A tryptophan, next to last in the chain of a bacterial cytoplasmic protein, marked one end of the site on this target. A phenylalanine followed it, and loops bearing aspartates and leucines formed much of the remaining surface.

Target sequence: MLIRTHKHSINHRAEIEASALCGCFHCCASFRPAEIKDWLDDNRTALCPRCGIDAVIGDASGLPVMTVDFLKQMNRHWF

Starting sequence of the 69-residue minibinder: QNLEGKKLIYLAINIKLRKIYYVLEDKNGTVYYIEYKGKKPYVRKPFKSMEKLFFFLDYMGNFILIPLQ

Predicted starting complex, target first:
Amino acid sequence: MLIRTHKHSINHRAEIEASALCGCFHCCASFRPAEIKDWLDDNRTALCPRCGIDAVIGDASGLPVMTVDFLKQMNRHWF
Amino acid sequence: QNLEGKKLIYLAINIKLRKIYYVLEDKNGTVYYIEYKGKKPYVRKPFKSMEKLFFFLDYMGNFILIPLQ
């Protein structure tokens, strides 16, 4: 699961826009999609509005982005 | 985003997108890849090792790495 979750953090604008809430696995914050201020990859990849890292996953992915333990597991695995 | 103290070690080229990314390493072994948007550098996922970065790029596909050291 953790290895394949990277795909939900890149080129994911449609998924982000379909989400109610997003989580960042770099700083472990949560926020609404409307709070996203900047994008990469020709506006397809979100940057976290709190830390600026492209580690954003929306809840439309089906991943438990609101669970702090999930975000921490992702953080430990990759960062 | 501060690049001071980081050493450029590879160019990562996405051959499908025809884009060049810069791969930097800091003194702790943390590895970053940089996308420029105009003249502004954006630090992307700060991987804890080159192994993690290689795995990520391999999973994404279409990357080649050119060592600069």

All structures and binding outcomes described here were predicted by computer; none was measured.

The binder's fourth strand lay against the target's loops, while its helix met target Trp78 and the target's N-terminal region. Each mutant was made from, and compared with, the parent sequence, meaning the best binder up to that point.

## Mutant 1: Lys37Leu + Met60Leu

Binder Lys37, on the third strand, formed a salt bridge with target Asp38 and a hydrogen bond to the backbone of target Trp39; helical Met60 rested on target Ile10. Predicted affinity after both substitutions stood about level with that of the parent sequence, which was retained. Leu60 still met target Ile10, while Leu37 only grazed target Leu40, suggesting that the lysine's polar contacts were dispensable.

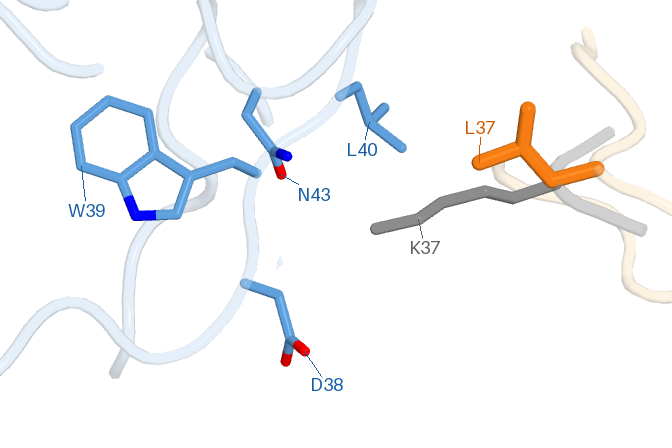
Lys37Leu, with the old side chain in gray, the new one in orange, and target Asp38, Trp39, Leu40 and Asn43 in blue. Dashes in these pictures mark polar contacts in a single prediction; only those that persist from model to model count as bonds in the text.

## Mutant 2: Tyr42Asn

Tyr42, on the binder's fourth strand, hydrogen-bonded to target Asp38 and lay against target Leu40 and Leu47. When asparagine was introduced, predicted binding declined. No reliable pose emerged, but a small amide probably could not cover the leucines as the ring had.

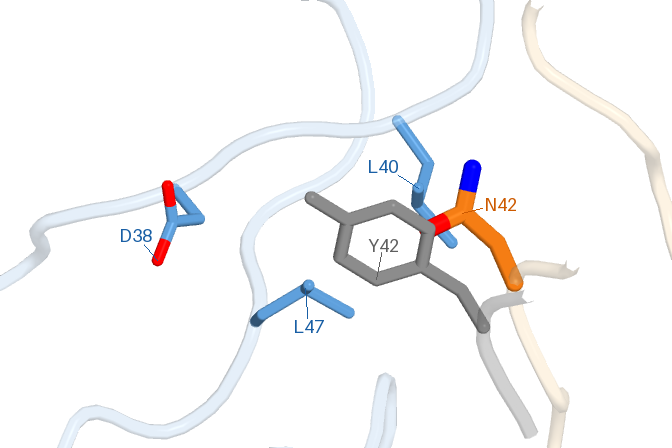
Tyr42Asn beside target Asp38, Leu40 and Leu47.

## Mutant 3: Pro46Tyr

Farther along that strand, Pro46 nestled against target His26, Ile53 and Phe79. The computed consequence of a tyrosine here was weakened binding. The mutant could not be placed with confidence; a bulky, rigid ring may have fitted poorly among these neighbors.

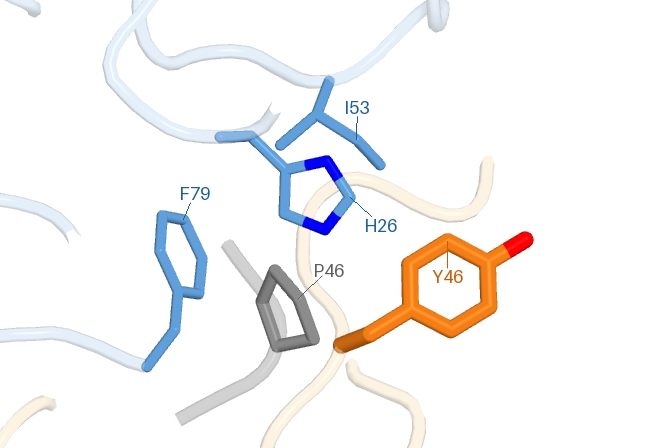
Pro46Tyr with target His26, Ile53 and Phe79.

## Mutant 4: Glu25Gln + Asn62Gly

Neither Glu25, on the binder's second strand, nor Asn62, in a loop, touched the target consistently. After both substitutions, the modelled binder held on about as tightly as the parent sequence, and the pair was set aside. The new residues also made no lasting contact, which fitted the neutral result.

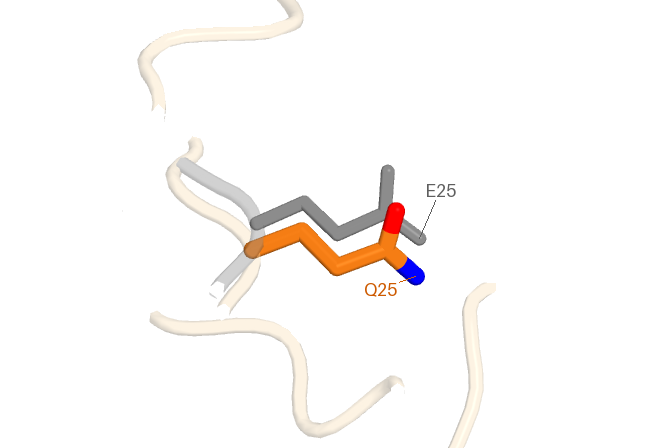
Glu25Gln, with no target residue near enough to draw.

## Mutant 5: Arg44His + Phe56Leu

Arg44, on the binder's fourth strand, formed salt bridges with target Asp41 and Asp54 and leaned on target Leu40; helical Phe56 met target His6. This mutant showed a large loss in predicted affinity and had no dependable pose. Removing a positive charge from between aspartates was a plausible cause, although either substitution could have contributed.

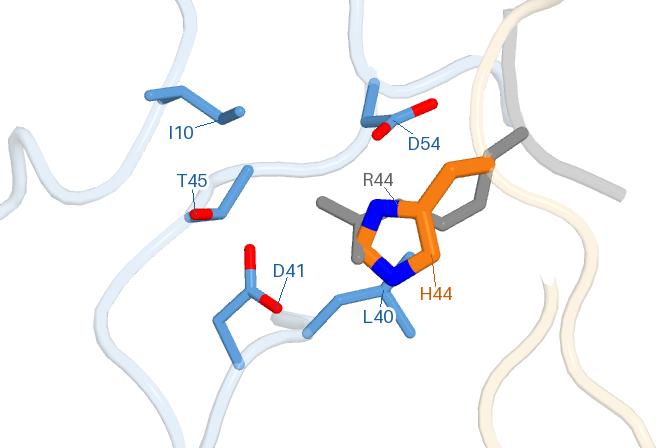
Arg44His among target Ile10, Leu40, Asp41, Thr45 and Asp54.

## Mutant 6: Phe47Arg

Phe47, ending the binder's fourth strand, pressed against target His6 and Trp78. Arginine was predicted to leave the binder attached less tightly. It only brushed those rings, and binder Lys48 and Lys52 lost hydrogen bonds to the target's backbone. The phenyl ring apparently helped to seat its neighbors.

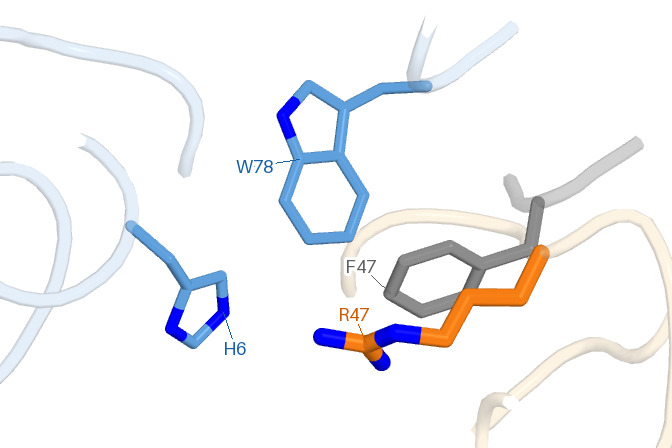
Phe47Arg next to target His6 and Trp78.

## Mutant 7: Val43Tyr + Asn62Gly

Val43, on the binder's fourth strand, scarcely reached target Gly52 and Ile53, and binder Asn62 had no steady partner. Computed affinity after the substitutions stood above that of the parent sequence, and both were carried forward as the new parent. Tyr43 merely grazed target Ile53 and Gly62 stayed clear, though binder Lys45 gained a hydrogen bond to the backbone of target Ser9. The new residues' own contacts did not explain the gain, and neither substitution was tested alone.

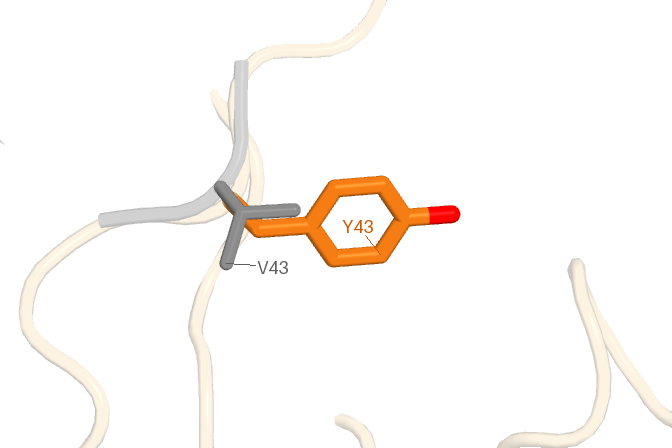
Val43Tyr, with no target residue within drawing distance.

## Mutant 8: Lys48Pro

Lys48, in the loop before the binder's helix, hydrogen-bonded to the backbone of target Arg76, paired backbone to backbone with target Trp78, and lay on target Phe79. With proline introduced, modelled binding declined sharply. Only the Phe79 contact survived, and binder Lys52 lost contacts with target His77 and Trp78. Loss of the lysine probably hurt, compounded by proline's rigid backbone and missing amide hydrogen.

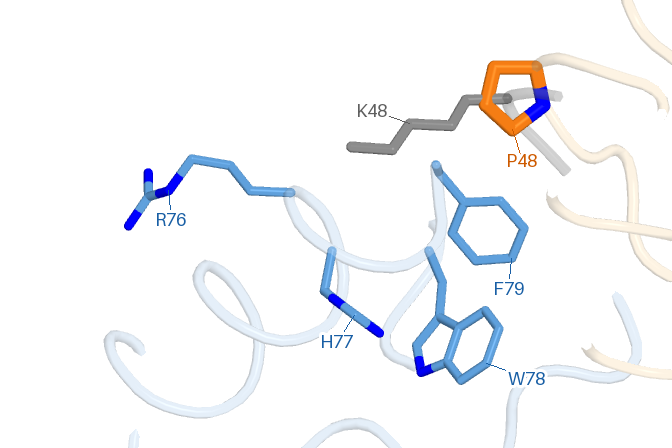
Lys48Pro alongside target Arg76, His77, Trp78 and Phe79.

## Mutant 9: Lys48Gln

The same lysine, bonded to the target's C-terminal residues, next became glutamine. The predicted consequence was weakened binding, though less severely than with proline. The same contacts disappeared even though glutamine has an ordinary backbone, so lysine's length or charge seemed to help position this loop.

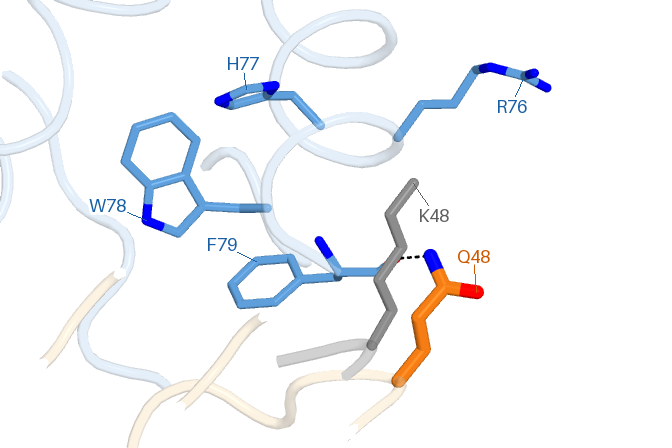
Lys48Gln alongside target Arg76, His77, Trp78 and Phe79.

## Mutant 10: Phe47His

In the current parent sequence, Phe47 rested on target Trp78. After the change to histidine, the binder was expected to hold on more loosely. His47 hardly reached the tryptophan, and binder Lys48 lost its backbone bond to it. A smaller, more polar ring was apparently a poor match for the indole.

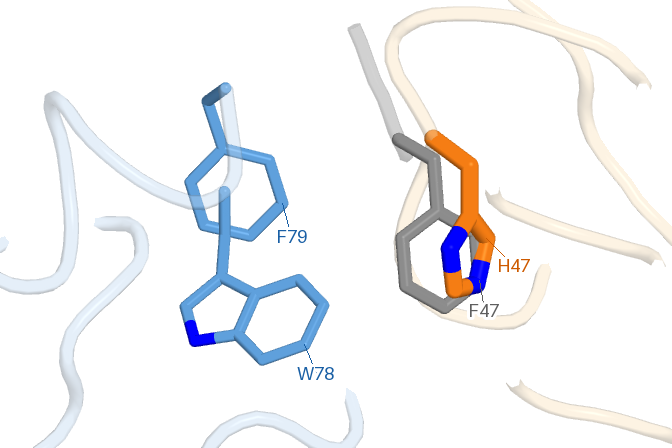
Phe47His near target Trp78 and Phe79.

## Mutant 11: Arg44His

Binder Arg44, bridging target Asp41 and Asp54, was now replaced on its own. The mutant showed a loss in computed affinity. His44 still touched target Leu40 and hydrogen-bonded to target Asp54, but the salt bridges vanished, and binder Tyr42 let go of target Asp38 and Leu47. Shorter and mostly uncharged, histidine seemed only a partial substitute.

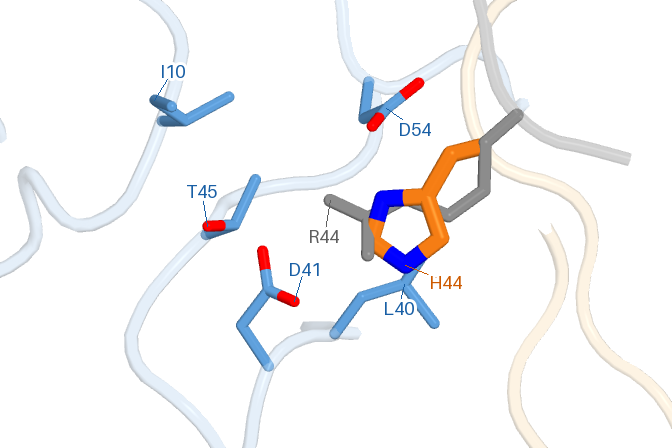
Arg44His with target Ile10, Leu40, Asp41, Thr45 and Asp54.

## Mutant 12: Glu35Lys

Glu35, on the binder's third strand, touched target Leu40 and hydrogen-bonded to the backbone of target Asp41, close to that residue's like charge. Lysine, by prediction, left the binder attached far less tightly. No trustworthy pose was found. Glutamate can accept a hydrogen bond from a backbone amide whereas lysine's side chain cannot, and this may have outweighed any relief of repulsion.

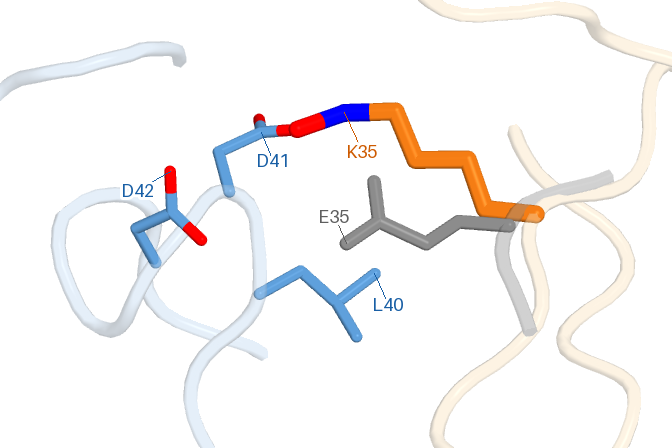
Glu35Lys beside target Leu40, Asp41 and Asp42.

## Mutant 13: Lys52Ser

Lys52, in the binder's helix, hydrogen-bonded to target His77 and lay against target Trp78. Predicted affinity with serine stood below that of the parent sequence. Ser52 barely reached either residue, and new contacts from binder Lys48 and Tyr59 did not compensate. Serine was probably too short.

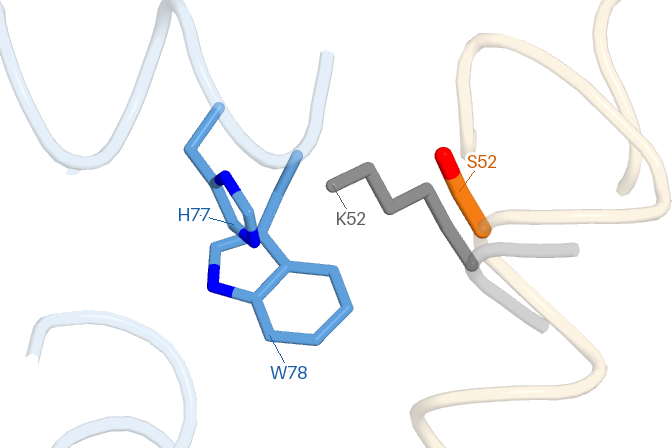
Lys52Ser near target His77 and Trp78.

## Mutant 14: Arg44His + Lys45Trp

Binder Arg44 and Lys45 both formed salt bridges with target Asp54, and the lysine also met target Ser9 and Phe79. When both substitutions were introduced, predicted binding fell steeply, leaving no reliable pose. Since Arg44His alone had cost less, Lys45Trp probably added harm through its bulk or by removing the aspartate's remaining charged partner.

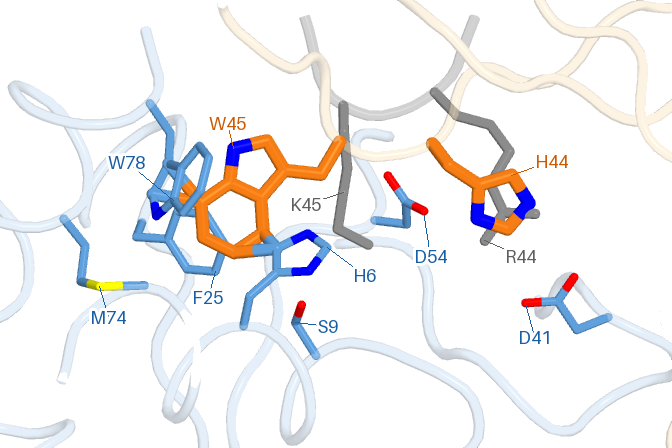
Arg44His + Lys45Trp amid target residues including Ser9, Phe25, Asp41, Asp54 and Trp78.

## Mutant 15: Tyr43His

Binder Tyr43 made only glancing contact with target Ile53. The modelled consequence of histidine was weaker binding. His43 touched the isoleucine just as lightly, but binder Lys45 lost its bond to the backbone of target Ser9. Position 43 therefore seemed to act indirectly, perhaps by steadying the strand.

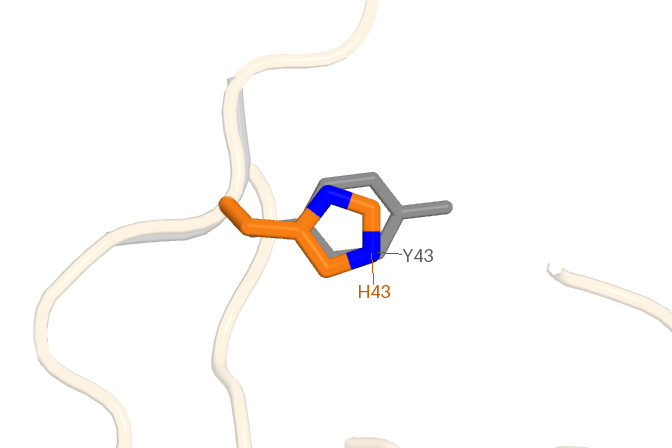
Tyr43His, with no target residue close enough to show.

## Mutant 16: Arg44Asp + Phe47Arg

Binder Arg44 paired with target Asp41 and Asp54, while binder Phe47 covered target Trp78. After both substitutions, the binder was predicted to hold on far more loosely, and its placement was uncertain. Phe47Arg had been unfavorable in the earlier parent, and an aspartate facing aspartates likely added repulsion.

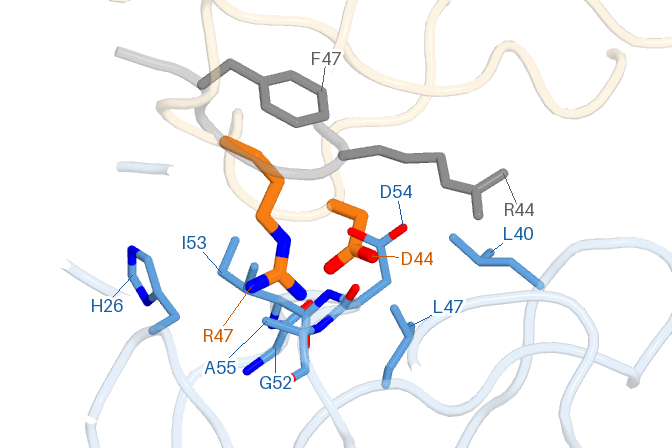
Arg44Asp + Phe47Arg laid onto the earlier design's pose, with target residues including His26, Leu40, Leu47, Ile53 and Asp54.

## Mutant 17: Arg44Trp

Tryptophan next replaced the binder arginine that lay across target Leu40 and between the aspartates. The mutant suffered a large loss in predicted affinity. The pose shifted: Trp44 met target Ile53, binder Tyr43 moved onto target Leu40 and Asp54, and binder Glu35 lost its contacts. Bulk apparently could not stand in for charge.

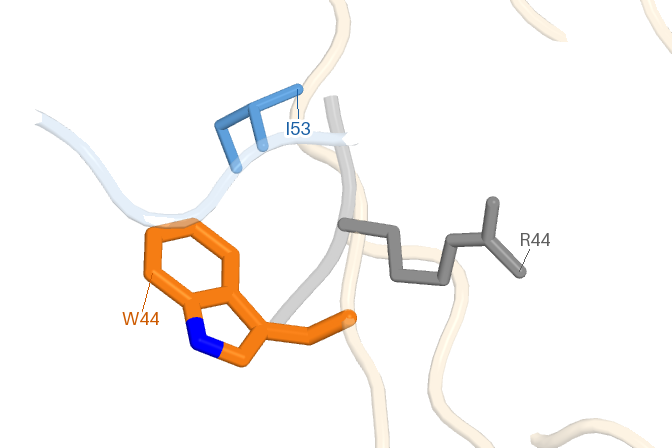
Arg44Trp near target Ile53, with the old binder laid onto the new pose.

## Mutant 18: Arg44Gln

The same salt-bridging arginine was changed to glutamine, which is polar but neutral. This was expected to leave the binder attached much less tightly. The pose shifted much as it had with tryptophan, and Gln44 only skimmed target Ile53. Such different replacements behaving alike suggested that arginine's charge and reach kept the strand aligned.

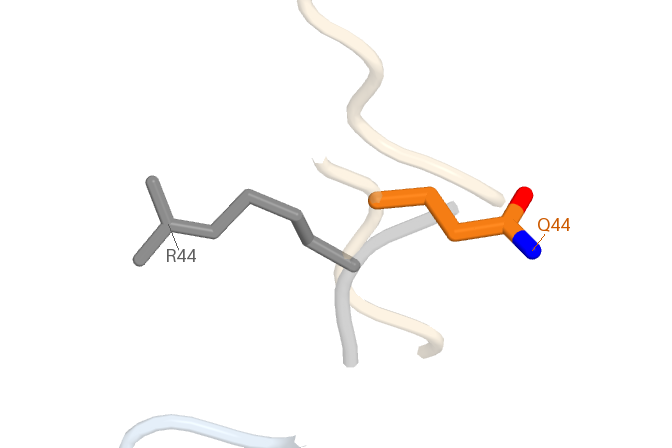
Arg44Gln, with the old binder laid onto the new pose and no target residue near enough to draw.

## Mutant 19: Pro46Lys

Binder Pro46 still sat against target His26, Ile53 and Phe79. Predicted affinity with lysine stood above that of the parent sequence, and the substitution was kept. Lys46 touched only target His26, but new backbone-to-backbone hydrogen bonds joined binder Arg44 to target Asp54 and binder Lys48 to target Phe79, which binder Phe47 now also reached. Binder Glu35 lost its packing and hydrogen bond, and binder Lys37 its salt bridge. A flexible residue may have let the strand settle without the crowding suspected for tyrosine.

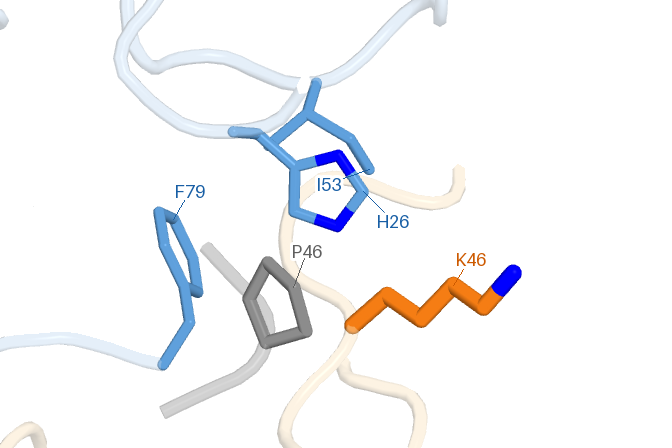
Pro46Lys with target His26, Ile53 and Phe79.

## What the predictions favored

The best design carried Val43Tyr + Pro46Lys + Asn62Gly. Its interface was confidently modelled, and its predicted binding was far better than that of the starting design.

Final sequence: QNLEGKKLIYLAINIKLRKIYYVLEDKNGTVYYIEYKGKKPYYRKKFKSMEKLFFFLDYMGGFILIPLQ

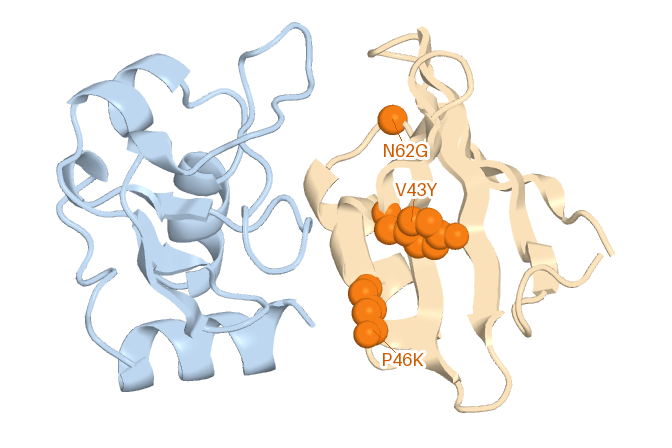
The final complex, with the target in pale blue, the binder in pale orange and side chains differing from the start as orange spheres.

The predictions favored an interface carried by the binder's fourth strand and the residues just after it. The target's acidic loops called for arginine at binder position 44, reaching target Asp41 and Asp54, and probably lysine at 45. The target's leucines suited tyrosine at binder position 42, and its Trp78 and Phe79 suited phenylalanine at binder position 47. Long lysines at binder positions 48 and 52 engaged the target's C-terminal backbone. Tyrosine at 43 and lysine at 46 were also preferred in the binder, apparently for their effects on neighboring residues.

The changes to avoid in the binder were neutral or acidic residues at 44, polar ones at 47, short ones at 42 and 52, tyrosine at 46, and glutamine or especially proline at 48. Lysine at 35 was also strongly disfavored, even with a target aspartate close by.